# Mutations in a nanobody against CutA

The target was the bacterial divalent-cation tolerance protein CutA.

Target sequence: MEQAALVYTTWPSVVEAEAAGLALIEATLAACVNILPGMRSIYRWEGVVERAQETVMIVKTNTTRSDAVVAAVRARHPYKTPAIVVVPVTGGEPAYLAWIITETAE

Starting nanobody, numbered sequentially along the chain: QVQLVESGGGLVQPGGSLRLSCAASGFDFSKYKMNWYRQVPGQGLEWVTSIDDDGDTYYADSVKGRFTVSRDNPKSTVSLQMNSLKPEDTGVYYCMAAYRSGGWNYHWGQGTQVTVSS

A model of the two together, with the target as the first chain:
């Protein structure tokens, strides 16, 4: 059963996110991407609390495409362990969700 | 002072080969994932290939089978062997390094021009 899904990703800057986002659209892996600069993160890494400013890219896709989106993002991501999280969509505006499915159909 | 310097670009006929090199200085190269991007005329920046710190490689579908990325940690260099070149491979090729320590660390080179034309 086809349903919409979001793939939450983070990037060092808009430049890398835009390059990846365009490639996902052109490959029919995403209906759209939202790129949000200025995200501030706080996290523990190798025992140290660190801070960074990053860019969020939210990929709007189909559950049937989500594994391919994860693989495509992972392959081109500049970080070794990138944040890539699949979030299922359990509801929303029906015509918008249908548009996402239509734009990501094989 | 951090530097990434690309070299090896030039003019080549379709079907030809080029080898690009990226020399790094001013940071601990062995910890960084190394990336190649290209700026295609009239288009945005396109990811081409990456090689992580333990040597695993990743390629865009458009170059897979034709391009080979490698790194030499003792020499602080990453190389891109480009075979079976096509006109659509024309662009400015940039080396980019990324590593997570005390935040996100990334550095870009200045680029080297590759032109594939008969």
């Amino acid at each position: 059963m086809e349903q919409a899904a979001l793939v939450y990703t983070t990037w060092p800057s808009v430049v890398e996110a835009e390059a990846a986002g365009l490639a996902l659209i052109e490959a029919t892996l995403a209906a759209c991407v939202n790129i949000l600069p200025g995200m501030r993160s706080i996290y523990r890494w190798e025992g140290v609390v660190e801070r960074a400013q990053e860019t969020v890219m939210i990929v709007k896709t189909n559950t049937t495409r989500s594994d391919a989106v994860v693989a495509a993002v992972r392959a081109r991501h500049p970080y070794k362990t990138p944040a890539i999280v699949v979030v299922p969509v359990t509801g929303g505006e029906p015509a918008y969700l249908a548009w996402i499915i239509t734009e990501t159909a094989e | 002072q951090v530097q990434l310097v690309e070299s090896g670009g030039g003019l080549v006929q379709p079907g030809g080969s080029l080898r690009l090199s990226c020399a790094a200085s001013g940071f601990d190269f062995s910890k960084y994932k190394m990336n190649w991007y290209r700026q295609v005329p009239g288009q945005g920046l396109e990811w081409v290939t990456s090689i992580d710190d333990d040597g695993d490689t990743y390629y865009a579908d458009s170059v897979k089978g034709r391009f080979t990325v490698s790194r030499d940690n003792p020499k602080s260099t990453v190389s891109l062997q480009m075979n079976s070149l096509k006109p659509e491979d024309t662009g400015v090729y940039y080396c980019m390094a990324a590593y997570r320590s005390g935040g996100w660390n990334y550095h870009w080179g200045q680029g080297t021009q590759v032109t594939v034309s008969s």

All structures and changes in binding described here were predicted by computation, not measured.

## Asparagine in place of Gly103

All told, the Asn103 mutant was predicted to bind CutA about as well as the starting design, which remained the current lead. In the binder's CDR3 loop, the backbone of Gly103 had hydrogen-bonded to target Glu50. Asparagine only brushed target Tyr43, Glu50, Arg51 and Ala52, suggesting that the bond was dispensable.

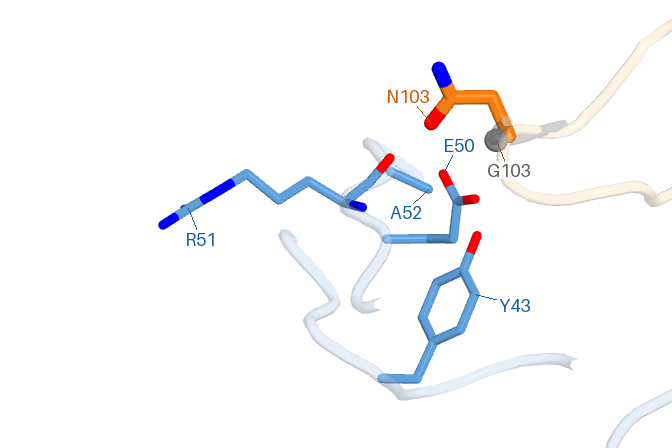
Asparagine (orange) in place of binder Gly103 (gray), with target Tyr43, Glu50, Arg51 and Ala52 in blue. These views use one predicted model apiece and draw its polar contacts as dashes; some don't hold up in repeat predictions, and the text doesn't count them.

## Asparagine in place of Asp53 and serine in place of Gly102

The predicted binding outlook for this pair was likely neutral, and neither mutation was kept. In CDR2, Asp53 had packed against target Lys80 and formed a salt bridge with it. The uncharged asparagine made a hydrogen bond instead, perhaps compensating, while serine preserved the backbone hydrogen bond from position 102 to target Glu50.

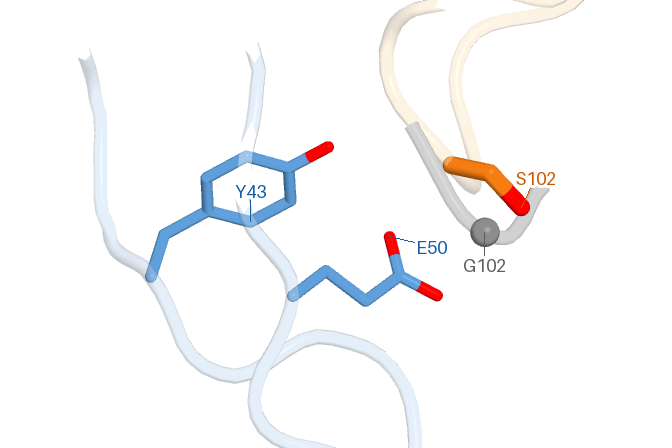
Serine in place of binder Gly102, with target Tyr43 and Glu50.

## Valine in place of Tyr58

For the Val58 mutant, binding was expected to fall. The tyrosine, in CDR2, had rested against Ala75 on a target helix, and valine may have been too short to cover that small nonpolar surface. The mutant could not be placed reliably on CutA, so its contacts were unknown.

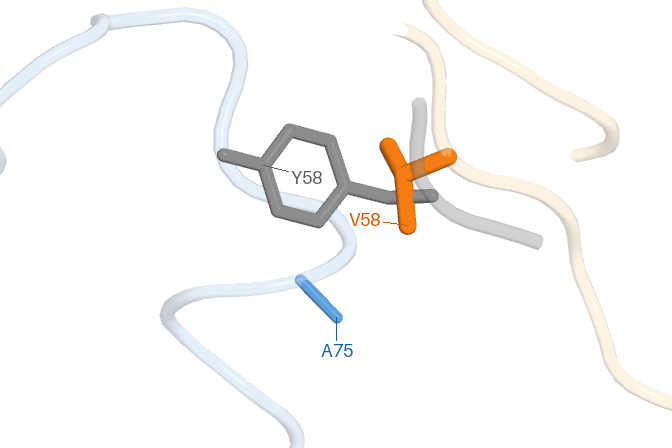
Valine in place of binder Tyr58, with target Ala75.

## Asparagine in place of Lys33

In the Asn33 mutant, predicted recognition of CutA was much poorer. Lys33, in CDR1, had hydrogen-bonded to the backbone of target His77. No dependable complex emerged, but a plausible reason was reach: asparagine can also donate hydrogen bonds, yet is much shorter and lacks the charge.

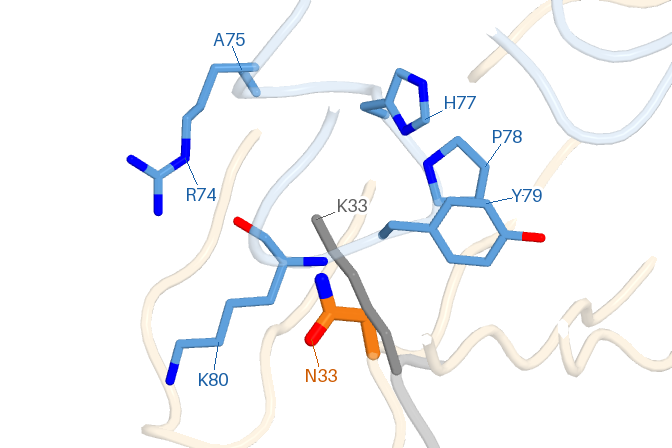
Asparagine in place of binder Lys33, with target Arg74, Ala75 and His77 through Lys80.

## Tyrosine in place of Asn35 and tryptophan in place of Tyr58

All told, this double mutant was predicted to bind far more weakly than the current lead. Binder Asn35 had packed against target Pro78, and binder Tyr58 against target Ala75. Enlarging both side chains may have crowded the interface, although the mutant's placement was uncertain and this comparison could not separate the mutations.

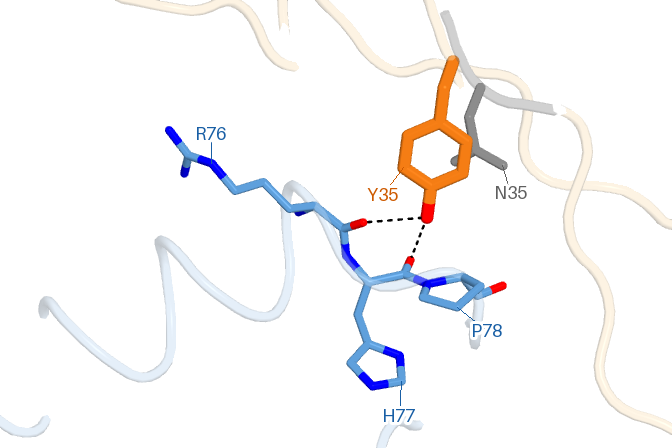
Tyrosine in place of binder Asn35, with target Arg76, His77 and Pro78.

## Isoleucine in place of Asn35 and glycine in place of Tyr58

The computed binding outlook for Ile35 with Gly58 was likely negative. Isoleucine put a branched, nonpolar group where an amide had met target Pro78, and glycine removed the ring that had covered target Ala75. Either could have disturbed the fit, and there was no trustworthy structure to decide between them.

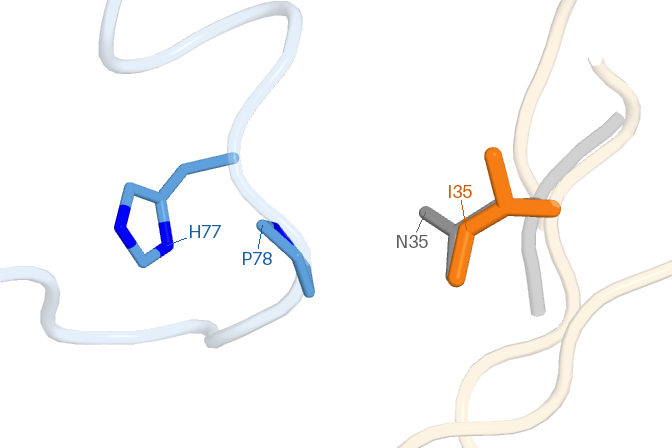
Isoleucine in place of binder Asn35, with target His77 and Pro78.

## Valine in place of Arg100 and histidine in place of Gly102

For these CDR3 mutations, binding was expected to fall sharply. Arg100 had lain against target Tyr43, and the Gly102 backbone had bonded to target Glu50. The new contacts were unresolved. Losing arginine's long packing surface, adding a ring at position 102, or both may have unsettled the loop against the target's strands.

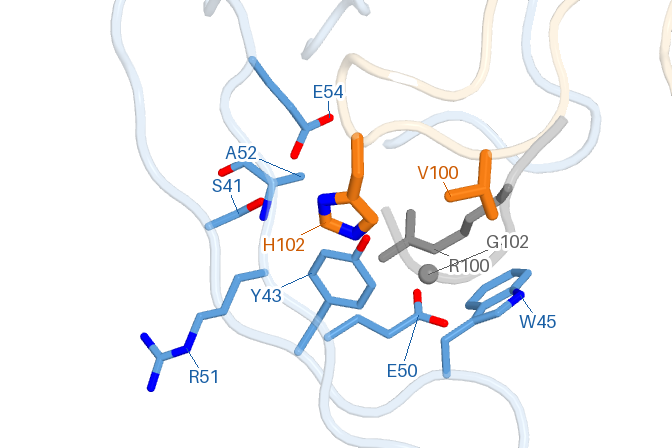
Valine and histidine in place of binder Arg100 and Gly102, overlaid on the current lead's pose, with target residues including Tyr43, Trp45 and Glu50.

## Histidine in place of Lys33 and arginine in place of Ser101

In the mutant with His33 and Arg101, modelled recognition was much poorer. Histidine may have fallen short of the target His77 backbone, which lysine had reached. Binder Ser101 had only grazed target Glu50, and although arginine could in principle pair with that acid, no reliable arrangement showed it doing so. The loss could not be assigned to either mutation alone.

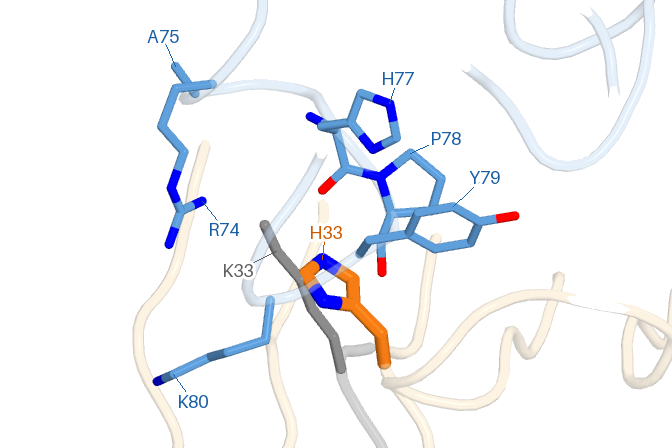
Histidine in place of binder Lys33, with target Arg74, Ala75 and His77 through Lys80.

## Tyrosine in place of Asp54 and arginine in place of Gly103

All told, the mutant with Tyr54 and Arg103 was predicted to bind far more weakly. It lacked the binder carboxylate that had paired position 54 with target Lys80, and carried a long side chain where glycine had bonded to target Glu50. Lost charge pairing and crowding were both possible causes, but the bound geometry remained uncertain.

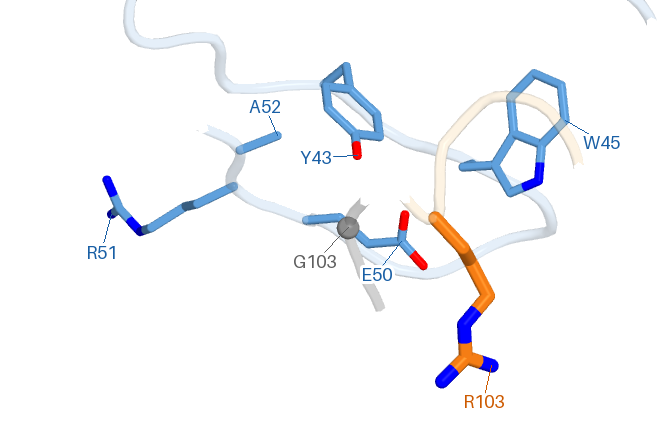
Arginine in place of binder Gly103, overlaid on the current lead's pose, with target Tyr43, Trp45, Glu50, Arg51 and Ala52.

## Glutamine in place of Tyr106

The predicted binding outlook for Gln106 was strongly negative. Tyr106, in CDR3, had packed against Pro12 in a target loop. Aromatic rings sit well against proline, and a flexible, polar glutamine probably made a poor substitute, though its own position could not be established.

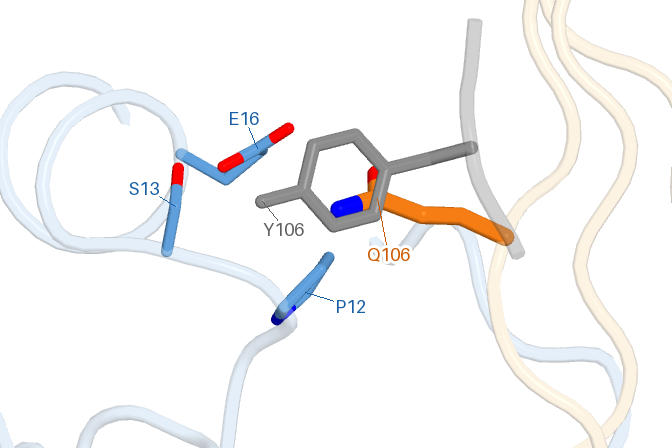
Glutamine in place of binder Tyr106, with target Pro12, Ser13 and Glu16.

## Valine in place of Gly102 and serine in place of Gly103

For Val102 with Ser103, binding was expected to fall. Both binder glycines had made backbone hydrogen bonds to target Glu50, whereas the mutant had no well-defined placement. Each glycine had already been replaced without apparent cost, so the trouble may have lain in these particular side chains or in restricting both positions at once.

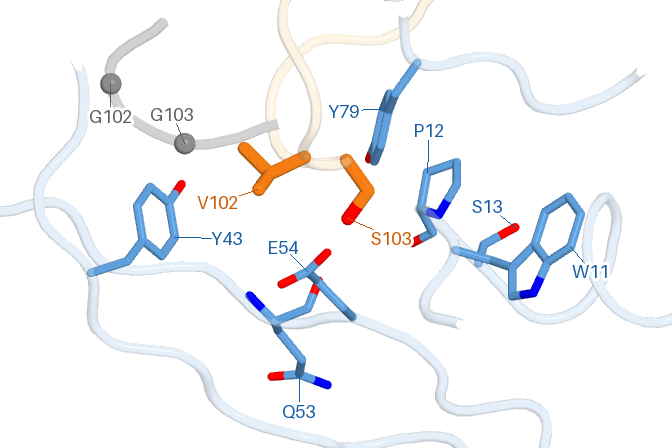
Valine and serine in place of binder Gly102 and Gly103, overlaid on the current lead's pose, with target residues including Tyr43, Gln53 and Glu54.

## Tyrosine in place of Asn35

In the Tyr35 single mutant, predicted recognition was much poorer. This mutation was therefore enough for a large loss without the tryptophan that had accompanied it earlier. The space where asparagine met target Pro78 may have been too tight for a ring, although no firm structure confirmed a clash.

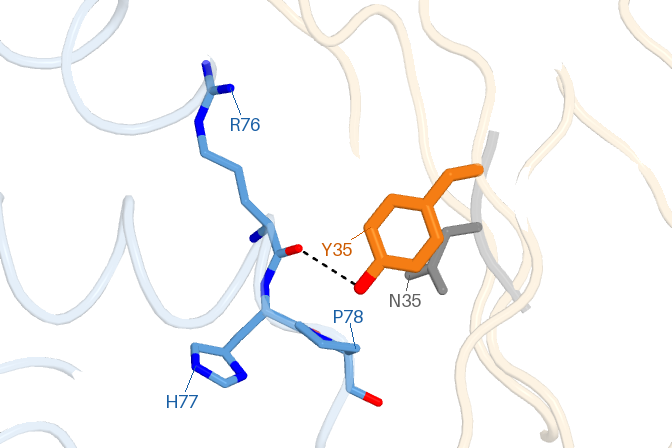
Tyrosine in place of binder Asn35, with target Arg76, His77 and Pro78.

## Leucine in place of Tyr58

All told, the Leu58 mutant was predicted to bind far more weakly. Like valine, leucine offered a nonpolar replacement for the ring on target Ala75 and gave no convincing complex. Hydrophobicity alone thus seemed insufficient here. The contacts did not explain why leucine fared worse than valine.

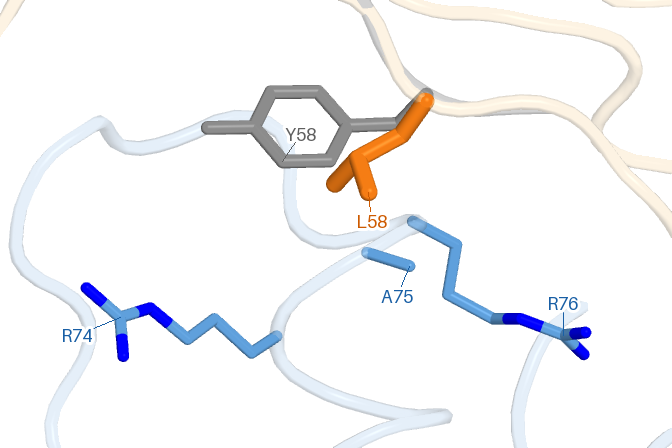
Leucine in place of binder Tyr58, overlaid on the current lead's pose, with target Arg74, Ala75 and Arg76.

## Aspartate in place of Ser50

The computed binding outlook for Asp50 was strongly negative. Ser50, in the binder's CDR2, had made only glancing contact with target Ala75, too little to explain the loss. Aspartate could not be located with confidence, but burying its charge beside an alanine may have been costly.

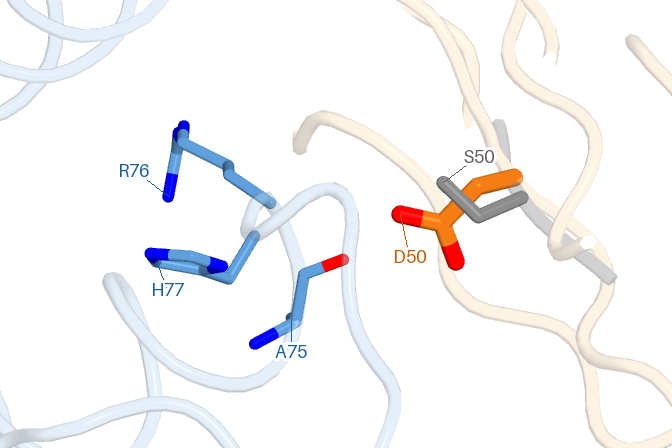
Aspartate in place of binder Ser50, with target Ala75, Arg76 and His77.

## Threonine in place of Gly103

For the Thr103 mutant, binding was expected to rise, and it replaced the starting design as the current lead. Threonine gave up glycine's backbone hydrogen bond to target Glu50 and only skimmed target Tyr43 and Glu50. These contacts did not account for the gain. Its branched side chain may instead have favored a useful CDR3 shape.

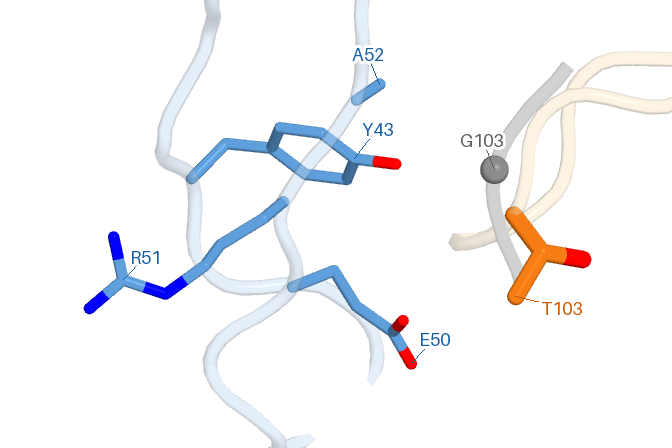
Threonine in place of binder Gly103, with target Tyr43, Glu50, Arg51 and Ala52.

## Glutamate in place of Asp54

In this mutant, built on the current lead with Thr103, predicted recognition was poorer, and the glutamate was not kept. It retained aspartate's salt bridge to target Lys80 and also packed against that lysine, so no lost contact explained the result. The longer side chain may have been more costly to hold in position.

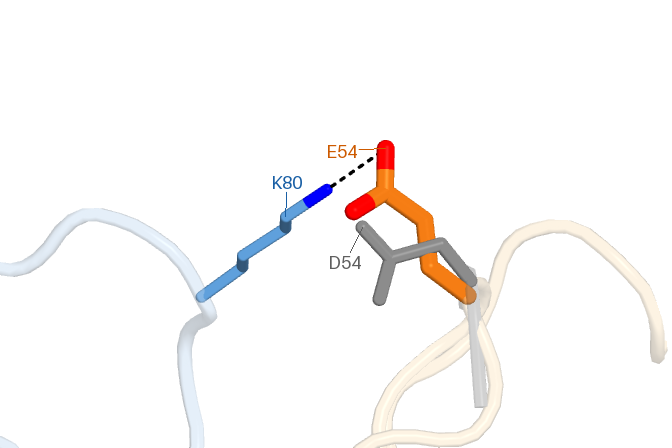
Glutamate in place of binder Asp54, with target Lys80.

## Histidine in place of Tyr106

All told, the His106 mutant was predicted to bind more weakly than the current lead, so tyrosine stayed. Histidine still packed against target Pro12, but binder Trp104 lost its packing against target Glu54 and Tyr79, while binder Tyr99 gained contact with target Trp45. The smaller, more polar ring appeared to shift CDR3 at a net cost.

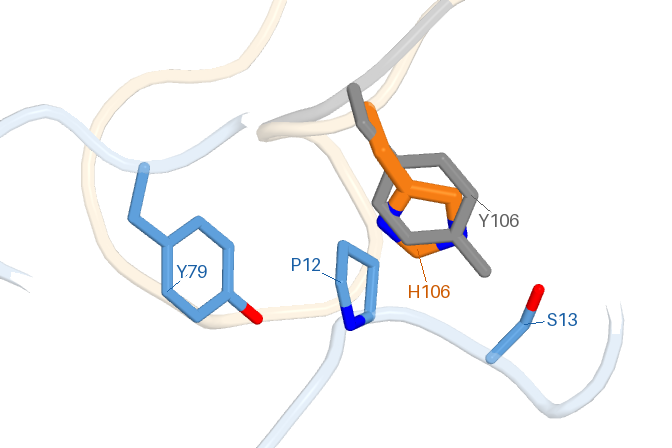
Histidine in place of binder Tyr106, with target Pro12, Ser13 and Tyr79.

## Arginine in place of Tyr99 and asparagine in place of Thr103

The predicted binding outlook for Arg99 with Asn103 was likely positive, and this mutant became the current lead. Binder Tyr99 had lightly touched target Tyr79, and arginine made similarly faint contact with target Trp45, Glu46 and Tyr79. Threonine had brushed target Tyr43 and Glu50, whereas asparagine held no persistent contact. Elsewhere, binder Tyr106 gained packing against target Ser13.

Attraction between arginine and target Glu46, or a resettling of the loop, may have helped. Neither mutation was tested alone on the Thr103 design, so the credit belonged to the pair.

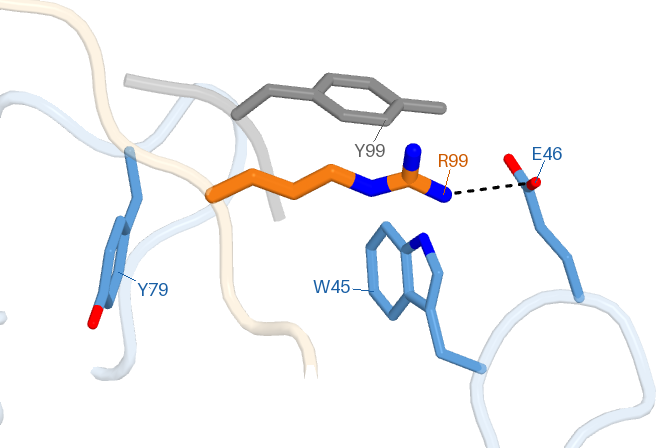
Arginine in place of binder Tyr99, with target Trp45, Glu46 and Tyr79.

## The final design

The best design overall carried arginine in place of Tyr99 and asparagine in place of Gly103, and was predicted to bind far better than the starting nanobody.

Final sequence: QVQLVESGGGLVQPGGSLRLSCAASGFDFSKYKMNWYRQVPGQGLEWVTSIDDDGDTYYADSVKGRFTVSRDNPKSTVSLQMNSLKPEDTGVYYCMAARRSGNWNYHWGQGTQVTVSS

Its interface was modelled with moderate confidence and differed most around CDR3. The backbones of binder Arg100 and Ser101 hydrogen-bonded to target Tyr43, and Arg100 formed a salt bridge with target Glu54. Binder Gly102 and Asn105 bonded to the backbones of target Arg51 and Gln53, respectively. The original bonds to target Glu50 and the packing of binder Trp104 were no longer among the main contacts.

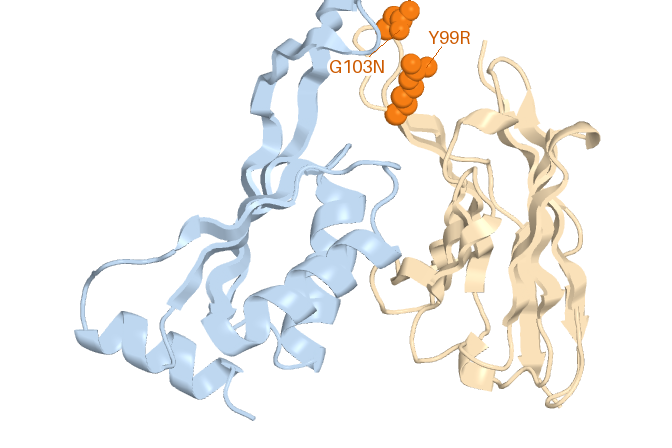
The final complex, with CutA in pale blue, the nanobody in pale orange and the side chains that differ from the start as orange spheres.

## What CutA wanted from a binder

Along the target stretch from Arg74 to Lys80, the predictions favored a long, positive hydrogen-bond donor at binder position 33, a compact residue such as asparagine at 35, a small neutral one at 50 and tyrosine at 58. Facing target Lys80, aspartate was preferred to glutamate at binder position 54, while 53 appeared to accept asparagine. Binder Trp47, Met96, Ala98 and Trp108 supplied further packing but were never varied.

In CDR3, the predictions favored tyrosine at 106 against target Pro12 and supported keeping Arg100, although it was only changed in a pair. Glycine or serine appeared to suit 102. Predicted gains came from threonine at 103, then from arginine at 99 together with asparagine at 103, all with little direct contact.

The clearest things to avoid, according to the predictions, were a shorter side chain at binder position 33, a bulky ring at 35, a negative charge at 50, aliphatic replacements at 58, and smaller polar substitutes for the tyrosine at 106.